# Interface notes on a nanobody against the Pcc1-like subunit of the KEOPS complex

The most distinctive feature of this site is a tyrosine on a target helix, which offers an aromatic ring and a polar hydroxyl in a neighbourhood otherwise rich in acidic side chains. The target is the KEOPS complex Pcc1-like subunit from Thermosphaera aggregans, and the binder is a nanobody. Nothing here has been tested at the bench: structures and outcomes alike are computed.

Target sequence: MRRFKATVKVSSSNPVFITSVYRMLHPDNATPPRGVTVEEVVDEEATSYELVFTAPGGLKELRTLKGSVDEVLKLLEVAEKLAMFK

Starting nanobody: QVQLQESGGGLVQAGGSLRLSCAASERISRSYGVGWFRQAPGREREFLAQINLRFDDTYYAESVKDRTTISRDNAKNTVYLEMNNLNADDTGIYFCAASKNLRATRAEDYDYWGQGTQVTVSS

Backbone model:
Amino acid sequence: MRRFKATVKVSSSNPVFITSVYRMLHPDNATPPRGVTVEEVVDEEATSYELVFTAPGGLKELRTLKGSVDEVLKLLEVAEKLAMFK
Amino acid sequence: QVQLQESGGGLVQAGGSLRLSCAASERISRSYGVGWFRQAPGREREFLAQINLRFDDTYYAESVKDRTTISRDNAKNTVYLEMNNLNADDTGIYFCAASKNLRATRAEDYDYWGQGTQVTVSS
Repeated sequence: MRRFKATVKVSSSNPVFITSVYRMLHPDNATPPRGVTVEEVVDEEATSYELVFTAPGGLKELRTLKGSVDEVLKLLEVAEKLAMFK
Repeated sequence: QVQLQESGGGLVQAGGSLRLSCAASERISRSYGVGWFRQAPGREREFLAQINLRFDDTYYAESVKDRTTISRDNAKNTVYLEMNNLNADDTGIYFCAASKNLRATRAEDYDYWGQGTQVTVSS
């Protein structure tokens, strides 16, 4: 039985950067993407922000998982560019 | 170890509102979210809402989103649940719980649980 898991973890010694990334990526409702479960963790010191995507086996679910990860990476690219101008 | 205690349950008339409190015995880490669940007789616990203790961001079950508010008092280690326009289907035991997963919608995602408070909606 196949399962797919993808983890995106952002680490920084700057908690303002971690906080900014959280605000960009945190969803505002309880409904996850269809077929994908999302776990979201920020440690107490705000030195890391972790997103864990899990999907059951299947091409449709894998494509949804890939889309979710791609969106996260696109937003992280924006966050990195903004940090370069500070 | 953190102890959670719900209060504010009781008898409420249909069409009315509930306001529940979840008090913590000591400060809960900012890495946690606090959620509310309810359990009707013969049913599994149902997720209602979660609040992030770092930023007060909220996350609601779609079925109750339009009549439910979760909030907290930063000074008092207390999380609140308000729900309006109650009906008989809202009768049950209401629980607060805490999880490090800031998107936890399943009971098994929660590490610490209160004992629950009964809410009964009369028609």

Residues are numbered sequentially along each chain, not by an antibody scheme. The distinctive tyrosine is Y22 of the target. In the starting model, binder residues N52, F55 and D57, all in CDR2, meet it. CDR1 lies near target residues D43 and E44, while CDR3 runs beside the target strand containing V38, E39 and E40, where binder L102 pairs backbone to backbone with E40. Each mutant below is compared with the current lead, which at first is the starting design.

## T105Y

In terms of binding, T105Y is predicted to be an improvement over the current lead. Binder residue 105 is in CDR3, and its threonine has no steady contact with the target. The replacement tyrosine packs against P32, in a target loop. A likely reason for the gain is that a large aromatic ring covers apolar surface that the small threonine leaves open. T105Y becomes the current lead.

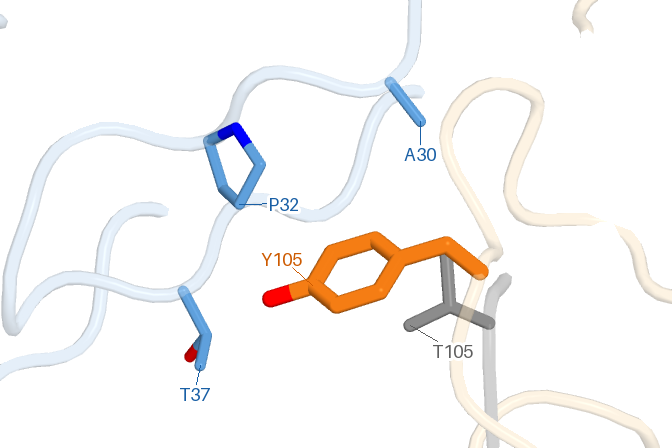
T105Y in close-up, with the old side chain in gray, the new one in orange and target residues A30, P32 and T37 in blue. The close-ups each come from a single predicted structure, whose polar contacts are dashed; the text counts only contacts that most of the models share.

## F55H and L102F

Given F55H together with L102F, the mutant is expected to fall far short of the current lead in binding the target. In the lead, F55 in CDR2 packs on target residues T19, Y22 and R23, while L102 in CDR3 pairs with the backbone of E40 and rests its side chain on E40 and V42. With both replacements, the model finds no reliable placement for the binder. Histidine is more polar than phenylalanine, and phenylalanine is bulkier than leucine, so either change could be at fault; the pair cannot say which. The lead is unchanged.

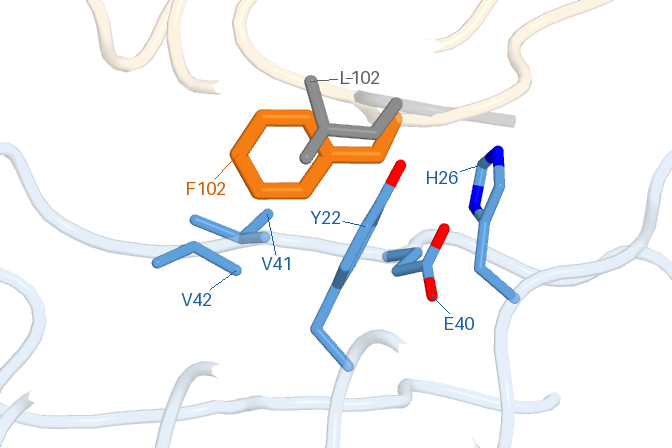
L102F laid onto the earlier design's pose, near target residues Y22, H26, E40, V41 and V42.

## L102S

Predicted affinity for the L102S mutant goes down sharply. This replacement tests position 102 alone. Leucine's apolar side chain packs on target residues E40 and V42, beside the backbone pairing with E40. With serine, no trustworthy pose emerges. Serine is smaller and polar, so it probably cannot replace leucine's apolar contact with V42. T105Y remains the lead.

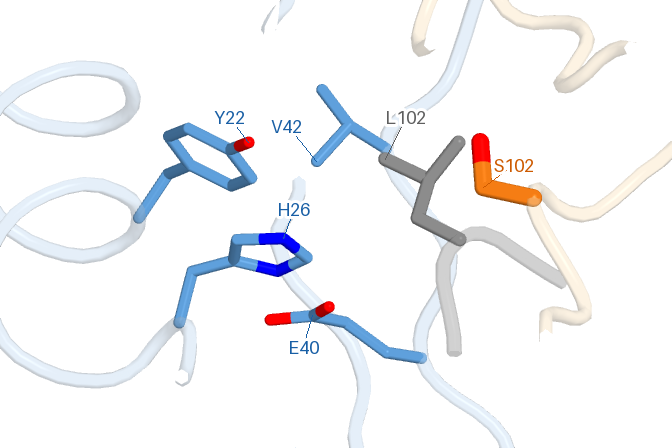
L102S laid onto the earlier design's pose, with target residues Y22, H26, E40 and V42.

## N101R

For N101R, the model expects binding to fall steeply. The CDR3 asparagine uses its side chain to hydrogen-bond to the backbone of target residues V38 and E40, and it also packs on E39. Once arginine takes its place, the binding pose is no longer defined with confidence. Arginine's positive charge might seem welcome beside two glutamates, but its much greater length probably does not suit a spot where a compact polar side chain fits. The lead stands.

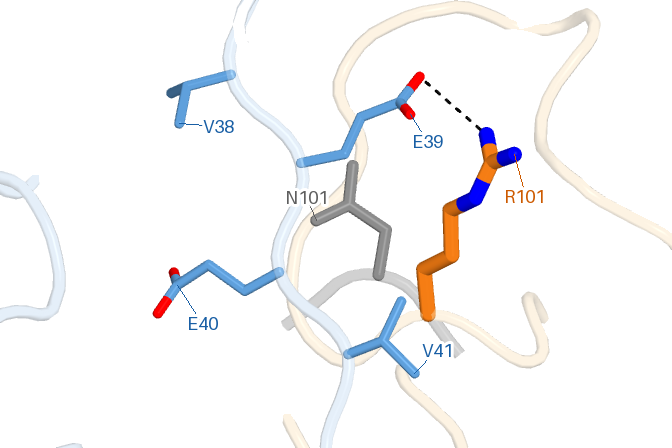
N101R in close-up, with target residues V38, E39, E40 and V41.

## R103K

Probably, R103K leaves the binder binding the target far less tightly. R103, in CDR3, forms a salt bridge with target E40, hydrogen-bonds through its side chain to the backbone of L25, and packs on P27, V38 and E40. Lysine keeps the positive charge, yet the prediction gives no dependable pose. The inference is that charge alone is not enough here, since lysine has fewer hydrogen-bonding groups than arginine. The mutant is set aside.

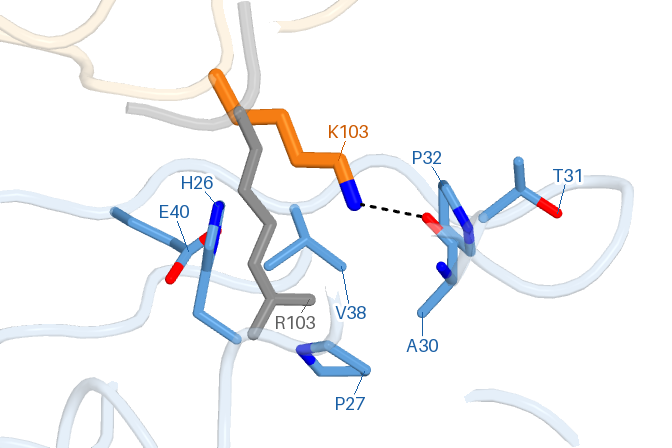
R103K in close-up, with target residues H26, P27, A30, T31, P32, V38 and E40.

## N52A

In terms of binding, N52A is predicted to be an improvement over the current lead. The CDR2 asparagine hydrogen-bonds to target Y22; alanine gives up that bond and makes only marginal contact with the same tyrosine. Other binder residues gain contacts in the model: F55 packs on V42, L102 packs on Y22, and Y60 pairs backbone to backbone with A30. These gains may outweigh the lost hydrogen bond. N52A joins T105Y in the new lead.

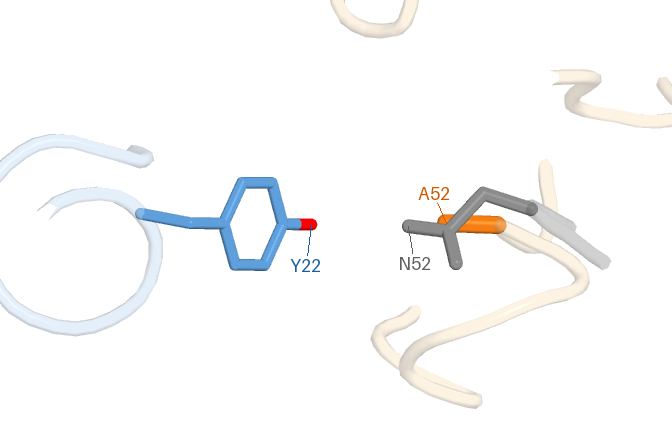
N52A in close-up, beside target residue Y22.

## D57Y

Given D57Y, the mutant is expected to fall far short of the current lead in binding the target. D57, in CDR2, hydrogen-bonds to target Y22, packs on it, and forms a salt bridge with R23. The replacement tyrosine instead packs on V8, V69 and L73 in a shifted pose, and binder R54 loses its hydrogen bond to the backbone of D43. Tyrosine carries no negative charge with which to answer R23, a plausible part of the loss. The lead keeps its aspartate.

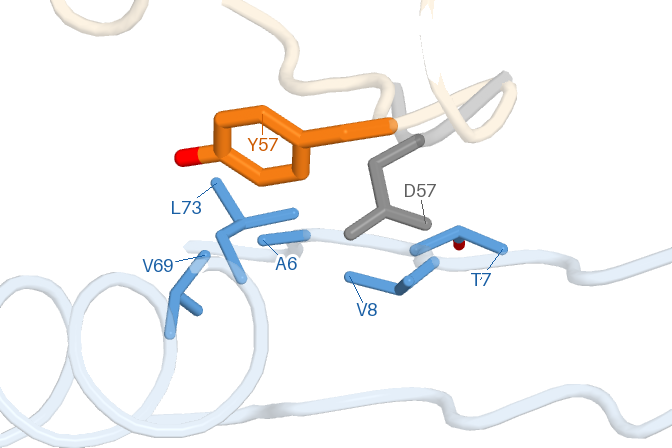
D57Y with the old binder laid onto the new pose, near target residues A6, T7, V8, V69 and L73.

## S31Y and N101H

Predicted affinity for the mutant carrying S31Y and N101H goes down sharply. S31, in CDR1, packs on target D43; N101 packs on E39 and hydrogen-bonds to the backbone of E40. With both replacements in place, the model cannot position the binder convincingly. Both new side chains are bulkier than the old ones, which may crowd their surroundings, but the separate effects are unknown. Neither is carried forward.

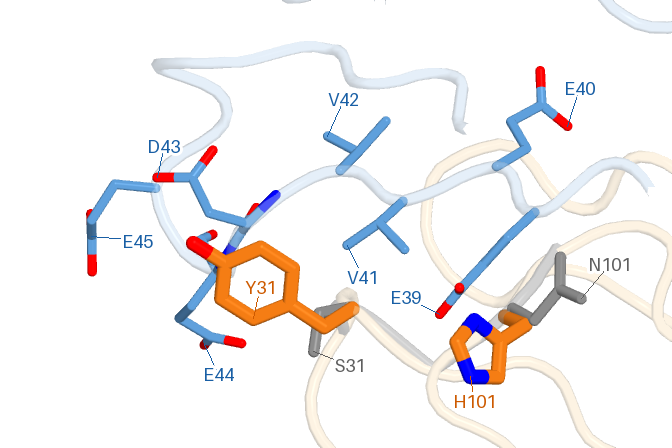
S31Y and N101H laid onto the earlier design's pose, with target residues E39 to E45.

## R103M

For R103M, the model expects binding to fall. Methionine packs on target residues A30 and E40 but has no charge for the salt bridge with E40 and no means of keeping the hydrogen bond to the backbone of L25. Elsewhere, S31 gains packing on E44 and D57 on H26, while Y59 loses its packing on N29 and A30 and the backbone of R30 loses its hydrogen bond to E44. The lost polar contacts of arginine are the likeliest cause. R103 stays in the lead.

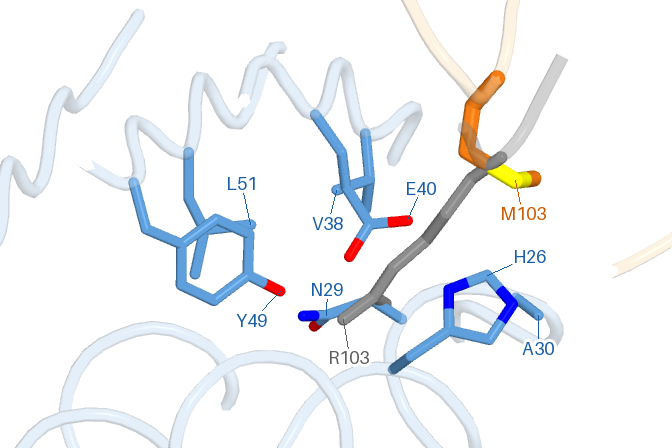
R103M in close-up, with target residues H26, N29, A30, V38, E40, Y49 and L51.

## N101Y

Probably, N101Y leaves the binder binding the target far less tightly. The asparagine packs on target E39 and its side chain hydrogen-bonds to the backbone of E40. Tyrosine leaves the model without a well-defined pose. As a much larger side chain, it probably does not fit where asparagine does. The lead is unchanged.

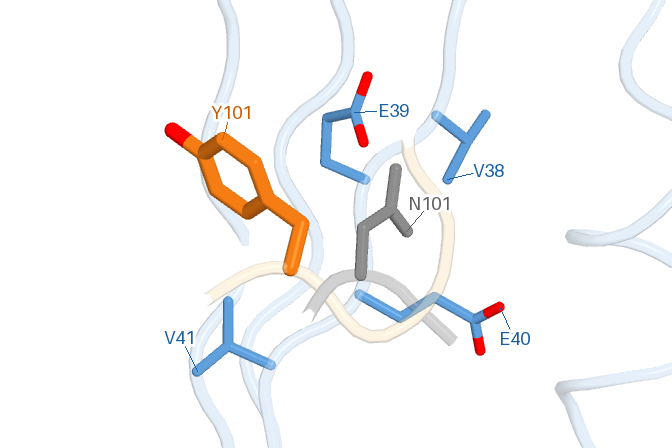
N101Y in close-up, with target residues V38, E39, E40 and V41.

## R27A

In terms of binding, R27A is predicted to be neither a gain nor a loss relative to the current lead. R27, in CDR1, forms a salt bridge with target E44 in the starting model but has only a slight contact with it in the lead. Alanine has no steady contact at all. Binder Y59 gains packing on H26, while the backbone of R30 loses its hydrogen bond to E44. With so little contact to lose, a flat result is unsurprising. The lead retains arginine.

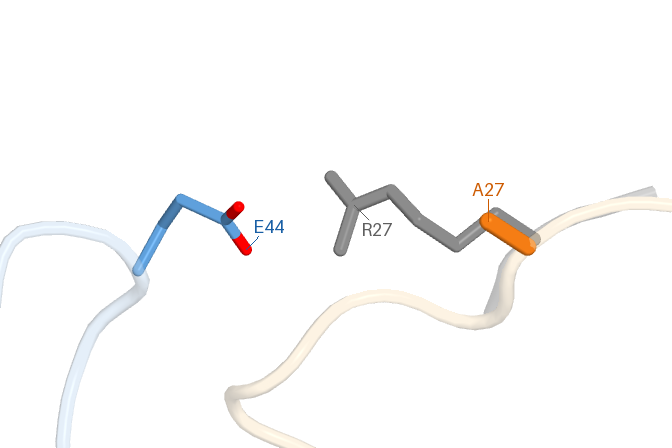
R27A in close-up, beside target residue E44.

## D57L and R103L

Given D57L together with R103L, the mutant is expected to fall far short of the current lead in binding the target. D57 bonds to Y22 and forms a salt bridge with R23; R103 does the same with E40 and reaches the backbone of L25. Leucine can supply neither charge nor side-chain hydrogen bonds at either position, and no firm pose results. The shares of the two replacements cannot be separated. The lead remains as it was.

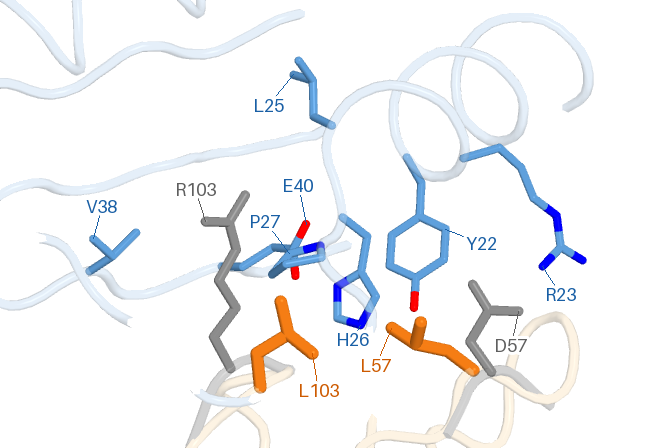
D57L and R103L laid onto the earlier design's pose, with target residues Y22, R23, L25, H26, P27, V38 and E40.

## F55Y and Y59H

Predicted affinity for the mutant carrying F55Y and Y59H goes up. Both positions are in CDR2. Y55 keeps the packing on target T19 and Y22 but not on V42. H59 packs on P27, N29 and A30, as the tyrosine does, and adds H26 and a side-chain hydrogen bond to the backbone of P27. D57 also gains packing on H26, and Y105 moves from P32 to A30, while the backbone pairing of Y60 with A30 disappears. The new polar contact may help, but the credit belongs to the pair. Both replacements enter the lead.

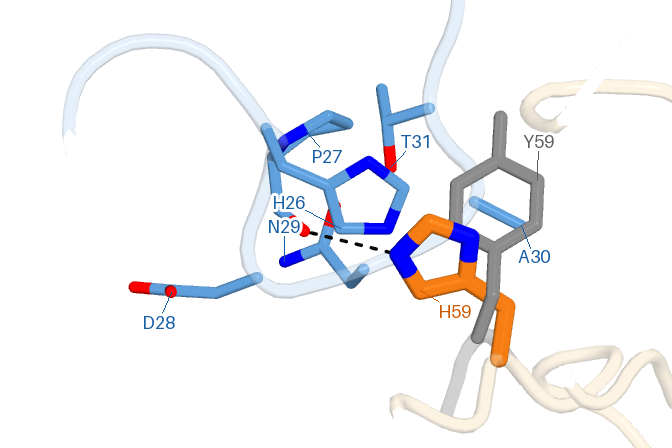
Y59H in close-up, with target residues H26, P27, D28, N29, A30 and T31.

## L102G

For L102G, the model expects binding to fall steeply. In the lead, L102 packs on target Y22 and E40 and pairs with the backbone of E40. Glycine has no side chain to pack with, and the prediction offers no secure pose. Loss of apolar bulk is the simplest explanation. Leucine stays.

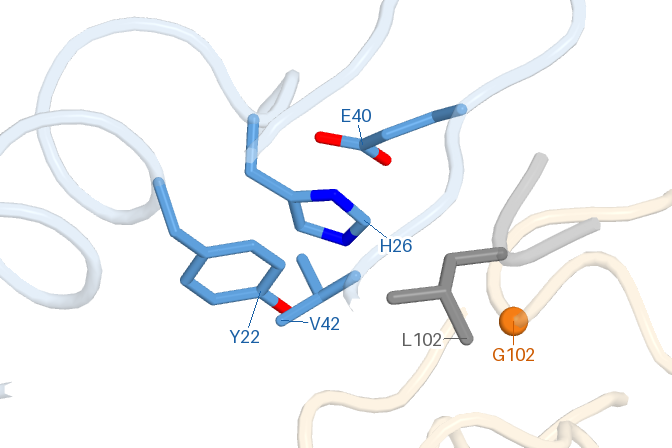
L102G laid onto the earlier design's pose, with target residues Y22, H26, E40 and V42.

## D56G and H59Y

Probably, D56G with H59Y leaves the binder binding the target less tightly. D56, in CDR2, has no steady target contact, and neither does its glycine replacement. Y59 keeps packing on N29 and A30 but loses H26, P27 and the hydrogen bond to the backbone of P27. The side chain of R30 also loses its bond to the backbone of E44. Y55 gains a hydrogen bond to T19, and Y105 returns from A30 to P32. The contacts lost at position 59 may matter, though a contribution from D56G cannot be excluded. The lead is kept.

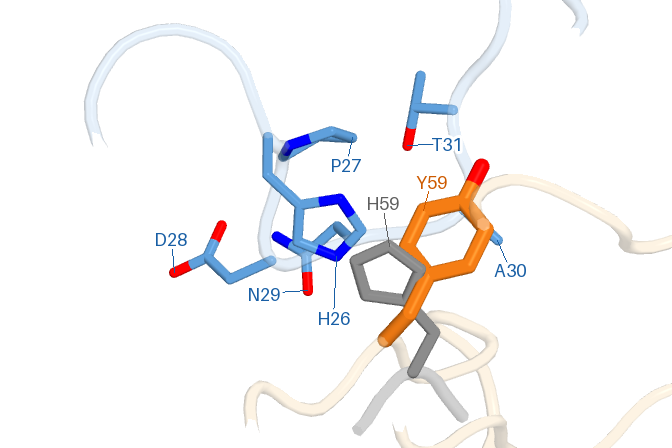
H59Y, from the mutant that also carries D56G, with target residues H26, P27, D28, N29, A30 and T31.

## H59Y and S99T

In terms of binding, H59Y with S99T is predicted to be a large step backward from the current lead. S99, in CDR3, has no steady target contact, whereas H59 has the contacts described above. The model yields no credible pose for the double mutant. The contacts do not show why the drop is so large, or which replacement drives it. H59 and S99 both remain.

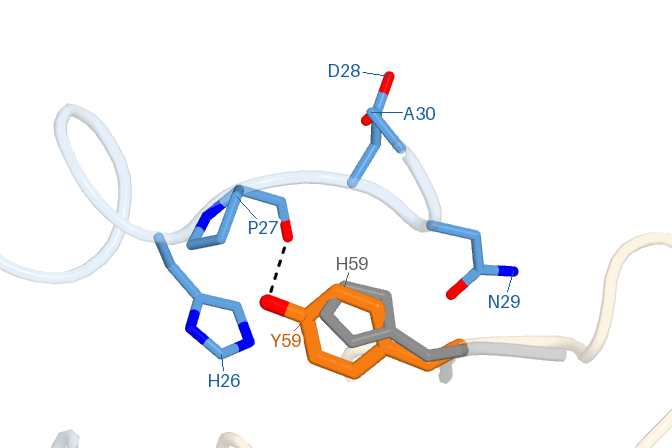
H59Y, from the mutant that also carries S99T, with target residues H26, P27, D28, N29 and A30.

## R103V

Given R103V, the mutant is expected to fall short of the current lead in binding the target. Valine packs on target N29, A30 and V38 but forms neither the salt bridge with E40 nor the hydrogen bond to the backbone of L25. L102 gains packing on V42 and Y105 a hydrogen bond to the backbone of A30, yet H59 loses its contacts with P27 and N29. Valine's lack of charge and polarity probably explains much of the loss. The lead does not change.

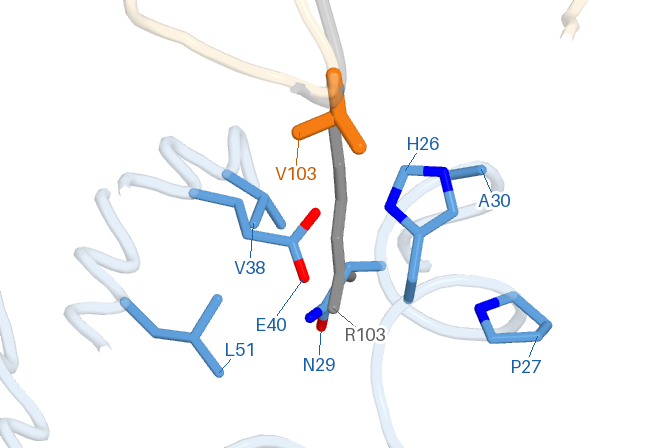
R103V in close-up, with target residues H26, P27, N29, A30, V38, E40 and L51.

## The final design

The best design overall carries T105Y, N52A, F55Y and Y59H, and its predicted binding is far better than that of the starting nanobody.

Final nanobody: QVQLQESGGGLVQAGGSLRLSCAASERISRSYGVGWFRQAPGREREFLAQIALRYDDTHYAESVKDRTTISRDNAKNTVYLEMNNLNADDTGIYFCAASKNLRAYRAEDYDYWGQGTQVTVSS

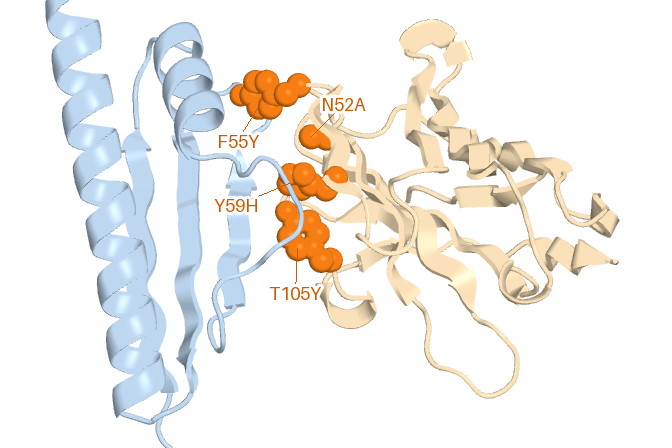
The whole final complex, with the target in pale blue, the binder in pale orange and the side chains that differ from the start as orange spheres.

## What this target wants from a binder

The predictions favor a CDR3 that keeps three neighbours intact. Position 102 needs leucine beside Y22 and E40: serine and glycine each fail alone, and phenylalanine fails in a pair. Position 101 needs a compact polar side chain, asparagine, to reach the backbone of E40; arginine and tyrosine are each too costly, and histidine does no better in a pair. Position 103 needs arginine itself, for E40 and the backbone of L25. Lysine, methionine and valine all lose ground, as does leucine alongside D57L.

In CDR2, an acidic side chain at 57 suits Y22 and R23; tyrosine there is strongly disfavored. An aromatic residue at 55 packs on T19 and Y22, and histidine at 59 suits the loop from H26 to A30, though the evidence for Y55 and H59 comes only from combined replacements. Alanine at 52 is favored over asparagine, a reminder that deleting a hydrogen bond can still improve a predicted interface.

At the edge, tyrosine at 105 adds useful packing near A30 and P32, while R27 appears dispensable. The main things to avoid are bulk at 101, lost apolar packing at 102, and any substitute for arginine at 103.